The binder covers a patch on a DUF2790 domain-containing protein from Pseudomonas, where strands, loops and part of a helix meet.

Target sequence: MALALDVIYKNVKVTGAYVTVAVATLGADKAEMTFSVQTCAQANGDPLTYVYYTTRYDMDGENPFKQAYEYLKTLPEFEGATDC

The starting design is a 94-residue helical minibinder: QSFRELFRRALREAKKQFGLDAKESKRLRRALKREQRRAERRARRFARRGGPDEDERTDAIWQAVKRRYPDLDTRYLFVLFAYAFQNAARRLQQ

The two are predicted to dock like this:
């Protein structure tokens, strides 16, 4: 499970960057999850960036990775991202 | 990056974020090892018969981890799930 997206990295356009959710942890209140997002130039490549995001986690919803990817697709920096 | 490196990172983040003491850390490390073995078996099964789609596989792992550790704090369930999913995904690519 991943996203494909064109990104700008250090002023260079990276076409079709491979974006994956790597680590997810639940906050102490069990209402938020924090997860890391790796952006690679290609699948199986070393990460260009490694950024953390926090979003609401629904214990009755889908699995944590699905909720994380759906949240990413709501963010402006991931506009145009497609499942891949 | 190897599965061993992903394992160490996941454990390090859990210790940092949750303030785990030595006893809790040991319990989590043992659970991660067990989930690694389960993920290897699952990956071999998928390779022999063809795997279900990625969403179905992810849901199966999440439900299995929840079922196997019913008394475990949900924060630890997240670490176990993330590790088991990543381990299984990497094994299928090999």
């Amino acid at each position: 499970m991943a996203l494909a997206l064109d990104v700008i990295y250090k002023n260079v356009k990276v076409t079709g960057a491979y974006v994956t959710v790597a680590v997810a942890t639940l906050g102490a209140d069990k209402a938020e999850m924090t997860f890391s997002v790796q952006t690679c130039a290609q699948a199986n490549g070393d990460p260009l960036t490694y950024v953390y995001y926090t979003t609401r986690y629904d214990m009755d919803g889908e699995n944590p990775f699905k909720q994380a990817y759906e949240y990413l697709k709501t963010l402006p920096e991931f506009e145009g991202a497609t499942d891949c | 990056q190897s599965f061993r490196e992903l394992f160490r990172r996941a454990l390090r983040e859990a210790k940092k974020q949750f303030g785990l003491d030595a006893k809790e850390s040991k319990r989590l490390r043992r659970a991660l090892k067990r989930e690694q073995r389960r993920a290897e078996r699952r990956a071999r099964r998928f390779a022999r018969r063809g795997g279900p789609d990625e969403d179905e596989r992810t849901d199966a792992i999440w439900q299995a981890v929840k079922r196997r550790y019913p008394d475990l704090d949900t924060r630890y369930l997240f670490v176990l799930f993330a590790y088991a999913f990543q381990n299984a995904a990497r094994r299928l690519q090999q």

All structures and binding outcomes here are computed predictions, and none is measured. Each round alters the parent sequence, the best design so far, and is judged against it. Residues belong to the binder unless marked as the target's.

## Round 1: F78->M and F81->Y

The starting design has no reliable placement on the target, so its contacts are unknown. What happens with F78->M and F81->Y, both in helix 4?

Prediction: Computed binding goes down. The placement stays uncertain, so no contact explains the result, and both changes are dropped.

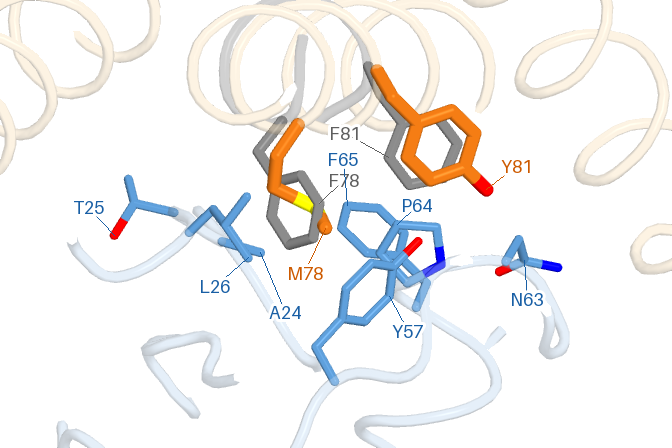
F78->M and F81->Y near target L26, Y57, P64 and F65, with old side chains gray, new ones orange and target residues blue. Dashes in these pictures mark polar contacts in a single prediction; only those that persist from model to model count as bonds in the text.

## Round 2: E54->V and F78->E

E54->V removes a charge from helix 3, while F78->E adds one to helix 4. How does the pair fare?

Prediction: It is predicted to be damaging. With no dependable pose, neither change can be singled out.

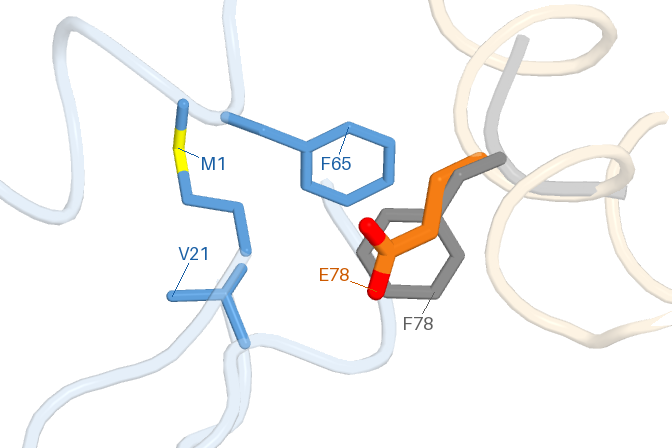
F78->E near target M1, V21 and F65, with the old binder laid onto the new pose.

## Round 3: R9->T and F81->W

What follows from shortening a helix 1 side chain with R9->T and enlarging an aromatic one with F81->W?

Prediction: Predicted binding is weaker, and the complex remains too uncertain to show why.

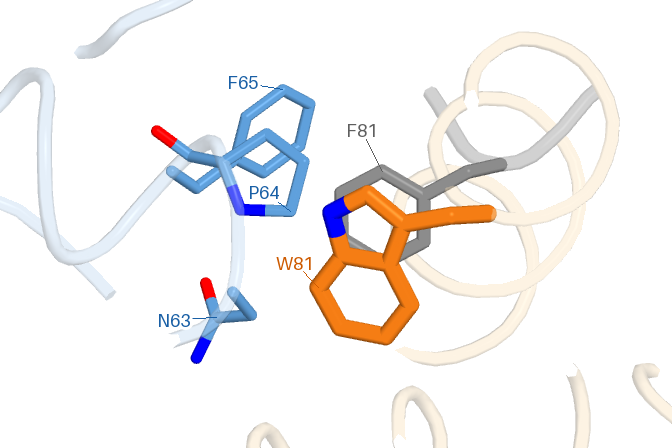
F81->W beside target N63, P64 and F65.

## Round 4: W62->L and F85->E

W62->L in helix 3 and F85->E in helix 4 each remove an aromatic side chain. Which way does binding move?

Prediction: Computed binding goes down, again without a trustworthy pose to interpret. The starting design remains the parent sequence.

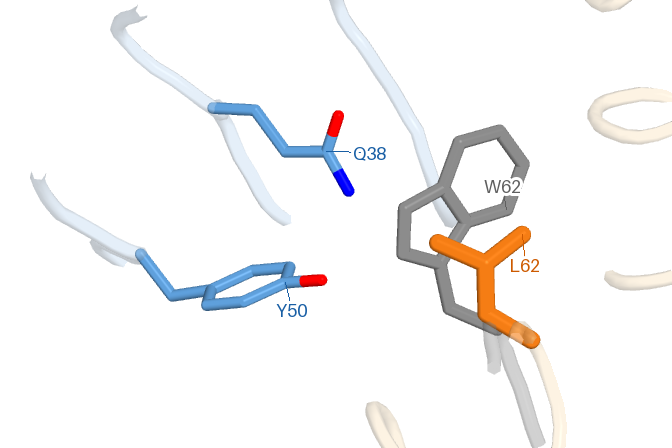
W62->L near target Q38 and Y50, with the old binder superimposed on the new pose.

## Round 5: E13->Y

What does E13->Y do by exchanging an acid in helix 1 for an aromatic ring?

Prediction: The change is predicted to be tolerated, leaving binding about level. Y13 rests against target T25 without evident benefit and is not kept.

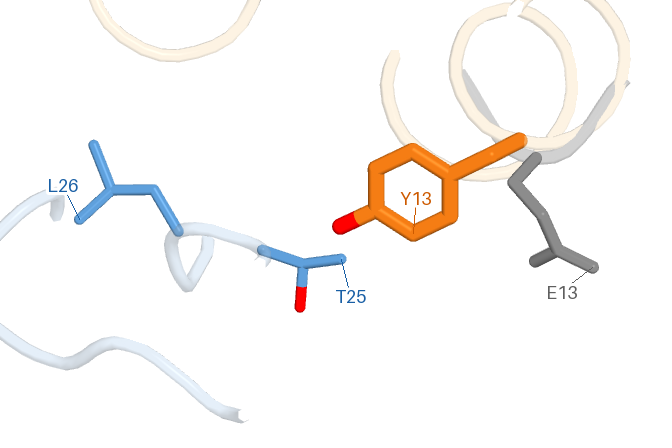
E13->Y near target T25 and L26, with the old binder overlaid on the new pose.

## Round 6: F85->M

F85 has no established partner so far. What is the effect of F85->M, which trades its rigid ring for a flexible nonpolar chain?

Prediction: Computed binding goes up, and M85 joins the parent sequence. It lies against target F65, where methionine may adapt to the ring more easily than phenylalanine can.

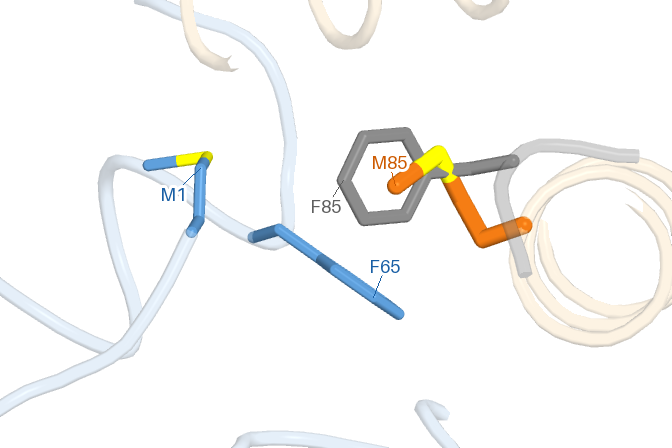
F85->M with target M1 and F65.

## Round 7: F78->I

In the new parent sequence, F78 contacts target A24, T25, L26, M33, Y57 and P64. How does F78->I compare?

Prediction: Predicted binding is much stronger, and I78 is carried forward. It retains target A24, L26, Y57 and P64. Elsewhere, E13 now touches target V23 and hydrogen-bonds to target Y52, and Q86 meets target A22. Hydrogen bonds from Q17 to target T25 and from Q93 to target N44 disappear. In this background, the smaller hydrophobic side chain may let the binder settle differently while still covering the patch.

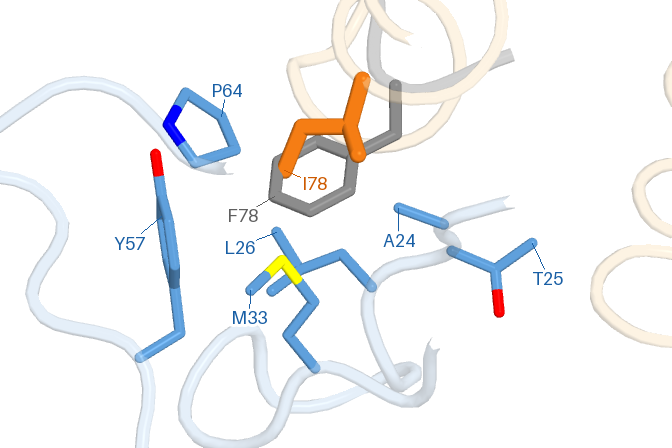
F78->I among target A24, T25, L26, M33, Y57 and P64.

## Round 8: I78->R

I78 sits among target A24, L26, Y57 and P64. What happens when I78->R brings in a long, charged side chain?

Prediction: This is predicted to be severely damaging, and the binder loses its defined placement. Burying a charge among largely nonpolar neighbors is the likely cost.

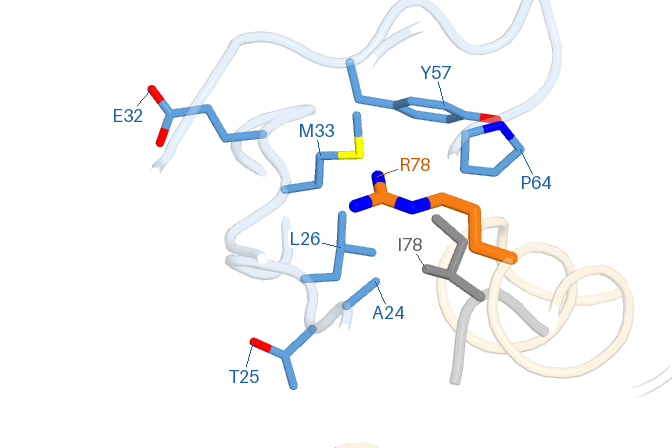
I78->R with target A24, L26, E32, Y57 and P64.

## Round 9: M85->F

M85 touches target F65. With I78 present, what comes of restoring the original residue through M85->F?

Prediction: Computed binding goes down sharply, so M85 stays. F85 still reaches target F65, but E13 loses target V23. As in round 6, methionine is favored, which suggests that shape and flexibility matter here beyond simply making a nonpolar contact.

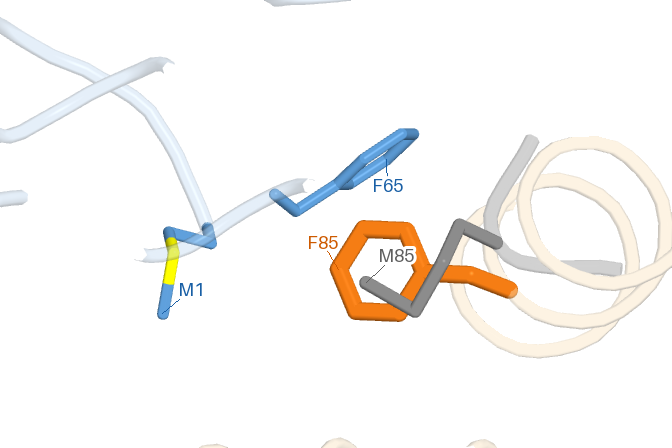
M85->F beside target M1 and F65.

## Round 10: E54->F and I78->L

E54 lies against target M1 and hydrogen-bonds to its backbone, while I78 contacts target A24, L26, Y57 and P64. What do E54->F and I78->L do together?

Prediction: Predicted binding is far weaker, and no reliable pose remains. Phenylalanine cannot make the glutamate's hydrogen bond, and leucine branches differently from isoleucine. Either or both could be responsible.

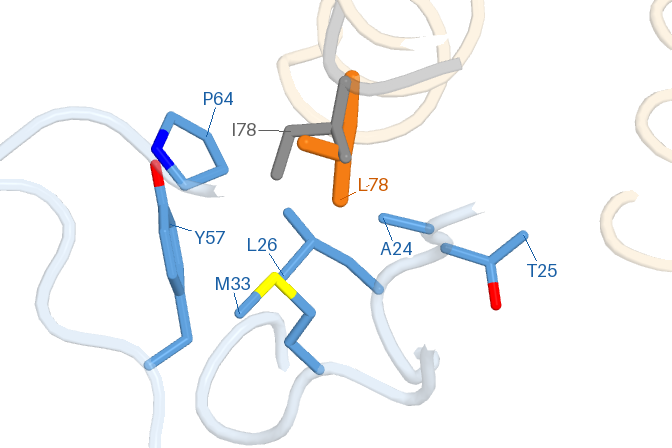
I78->L among target A24, L26, Y57 and P64.

## Round 11: R9->K

R9 leans on target Y50 and forms a hydrogen bond with it. How does R9->K, which preserves the positive charge, fare?

Prediction: Computed binding goes down, and R9 is retained. K9 touches target V23 instead, and D55 gains a salt bridge with target K66. Arginine's flat, hydrogen-bonding end probably suits the tyrosine in a way that charge alone cannot reproduce.

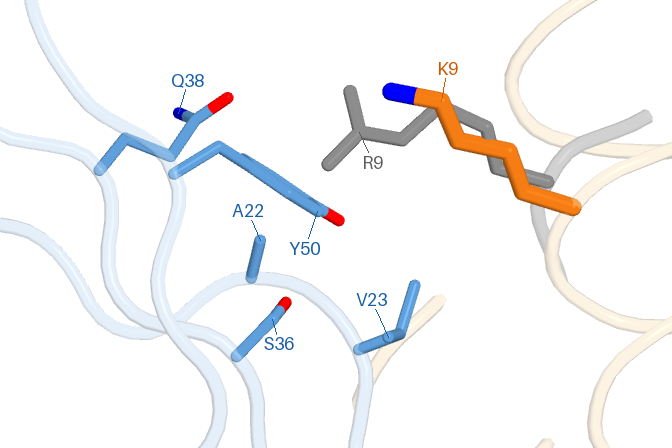
R9->K with target A22, V23, S36, Q38 and Y50.

## Round 12: R75->F and Q93->V

In helix 4, R75 contacts target L26 and A28, while Q93 only grazes target A43 and N44. What results from making both nonpolar with R75->F and Q93->V?

Prediction: The pair is predicted to be highly damaging, and the placement becomes uncertain. Losing arginine's fit against the target loop could matter, but neither change is tested alone.

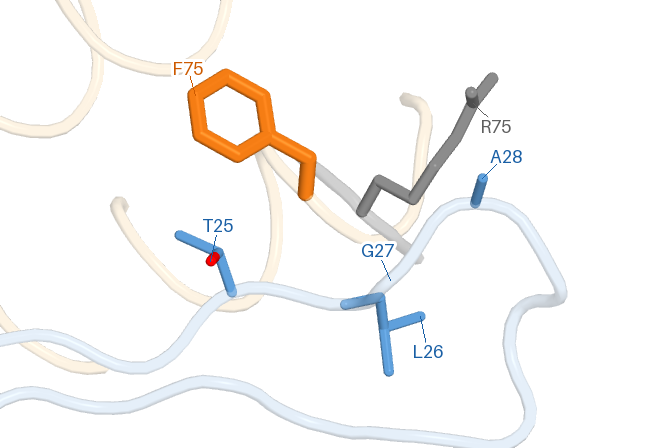
R75->F beside target T25, L26, G27 and A28.

## Round 13: I78->F and A82->N

I78 covers target A24, L26, Y57 and P64, and one helical turn away A82 touches target V23 and F65. What is the effect of I78->F with A82->N?

Prediction: The combination is predicted to be advantageous and becomes the parent sequence. F78 regains target T25 and M33. N82 keeps target V23, leaves target F65 and hydrogen-bonds to the backbone of target A24. E13 loses target V23 and Y52, and T58 loses target M1.

This design differs from the lower-ranked design of round 6 only by A82->N, so asparagine is favored when F78 is present, plausibly because its amide anchors the helix to the target strand. Whether F78 would beat I78 alongside N82 is untested.

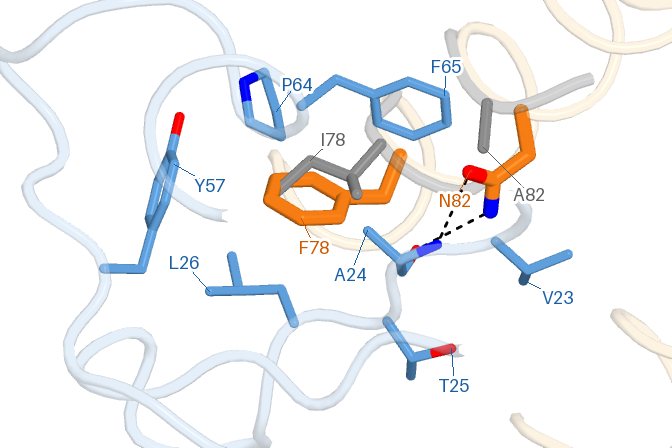
I78->F and A82->N with target V23, A24, T25, L26, Y57, P64 and F65.

## Round 14: E54->S

E54 now rests on target M1 without the earlier hydrogen bond. What does shortening it through E54->S do?

Prediction: Predicted binding is weaker. S54 scarcely reaches target M1, and a new salt bridge between D55 and target K66 apparently does not compensate. Glutamate's length seems useful here.

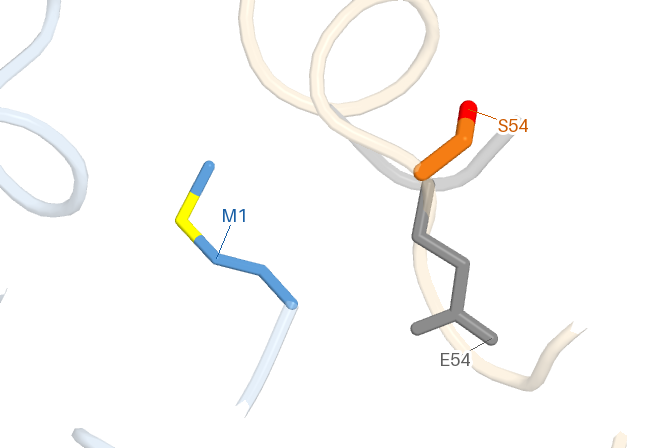
E54->S next to target M1.

## Round 15: Q86->I

Q86, in helix 4, makes only glancing contact with target A22 and V23. How does the nonpolar replacement Q86->I compare?

Prediction: Computed binding goes down steeply. I86 finds no consistent target partner, but losing such light contacts does not explain so large an effect.

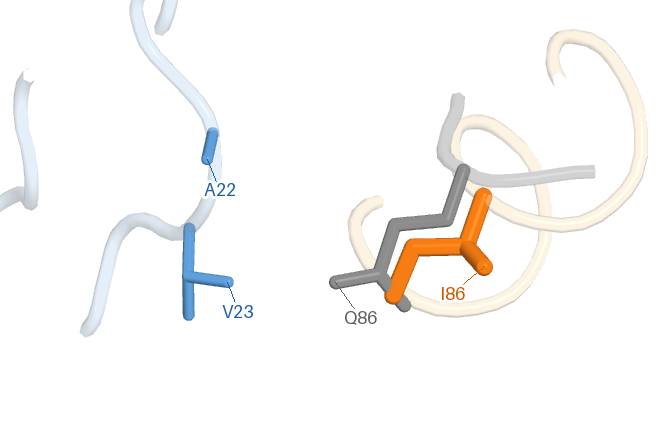
Q86->I near target A22 and V23.

## Round 16: F78->S

F78 spans target A24, T25, L26, M33, Y57 and P64. What happens when F78->S puts a small polar side chain there?

Prediction: Predicted binding is much weaker, and F78 stays. S78 touches target T25 and L26 and hydrogen-bonds to the latter's backbone. W62 gains target L26 and M59, and binder K66 hydrogen-bonds to the backbone of target M59. However, D73 loses its salt bridge with target K30, and R75 loses target L26. The new contacts probably cannot replace the nonpolar surface that the ring buries.

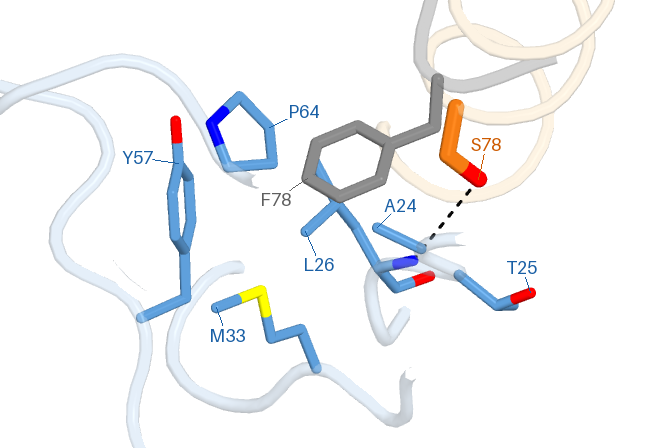
F78->S among target A24, T25, L26, M33, Y57 and P64.

## What the target asks of a binder

The best design overall is that of round 13. It differs from the start by A82->N and F85->M, has far stronger predicted binding, and forms a confidently modelled interface.

Final sequence: QSFRELFRRALREAKKQFGLDAKESKRLRRALKREQRRAERRARRFARRGGPDEDERTDAIWQAVKRRYPDLDTRYLFVLFNYAMQNAARRLQQ

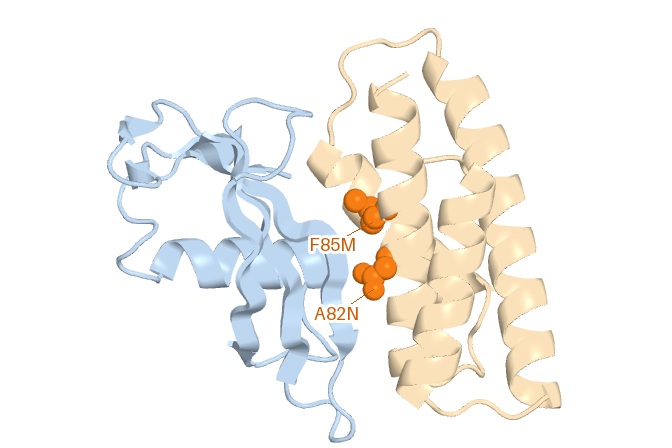
The whole final complex, with the target pale blue, the binder pale orange, and the side chains from A82->N and F85->M as orange spheres.

The predictions favor an interface carried by helix 4. Position 78 calls for a sizable hydrophobic side chain against target A24, L26, Y57 and P64: isoleucine does better alongside A82, while the best design pairs phenylalanine with N82. Asparagine at 82 supplies a hydrogen bond to the backbone of target A24, and flexible methionine at 85 is preferred over phenylalanine against target F65.

Around this center in the model, F81 covers target P64 and F65, W62 meets target N63 and P64, T74 and R75 contact target L26, and D73 pairs with target K30. None of these is changed alone, so their individual worth is unknown.

The predictions also favor keeping arginine at 9, glutamate at 54 and glutamine at 86, even though their contacts can look minor. They argue strongly against a charged or small polar residue at 78, and against isoleucine at 86.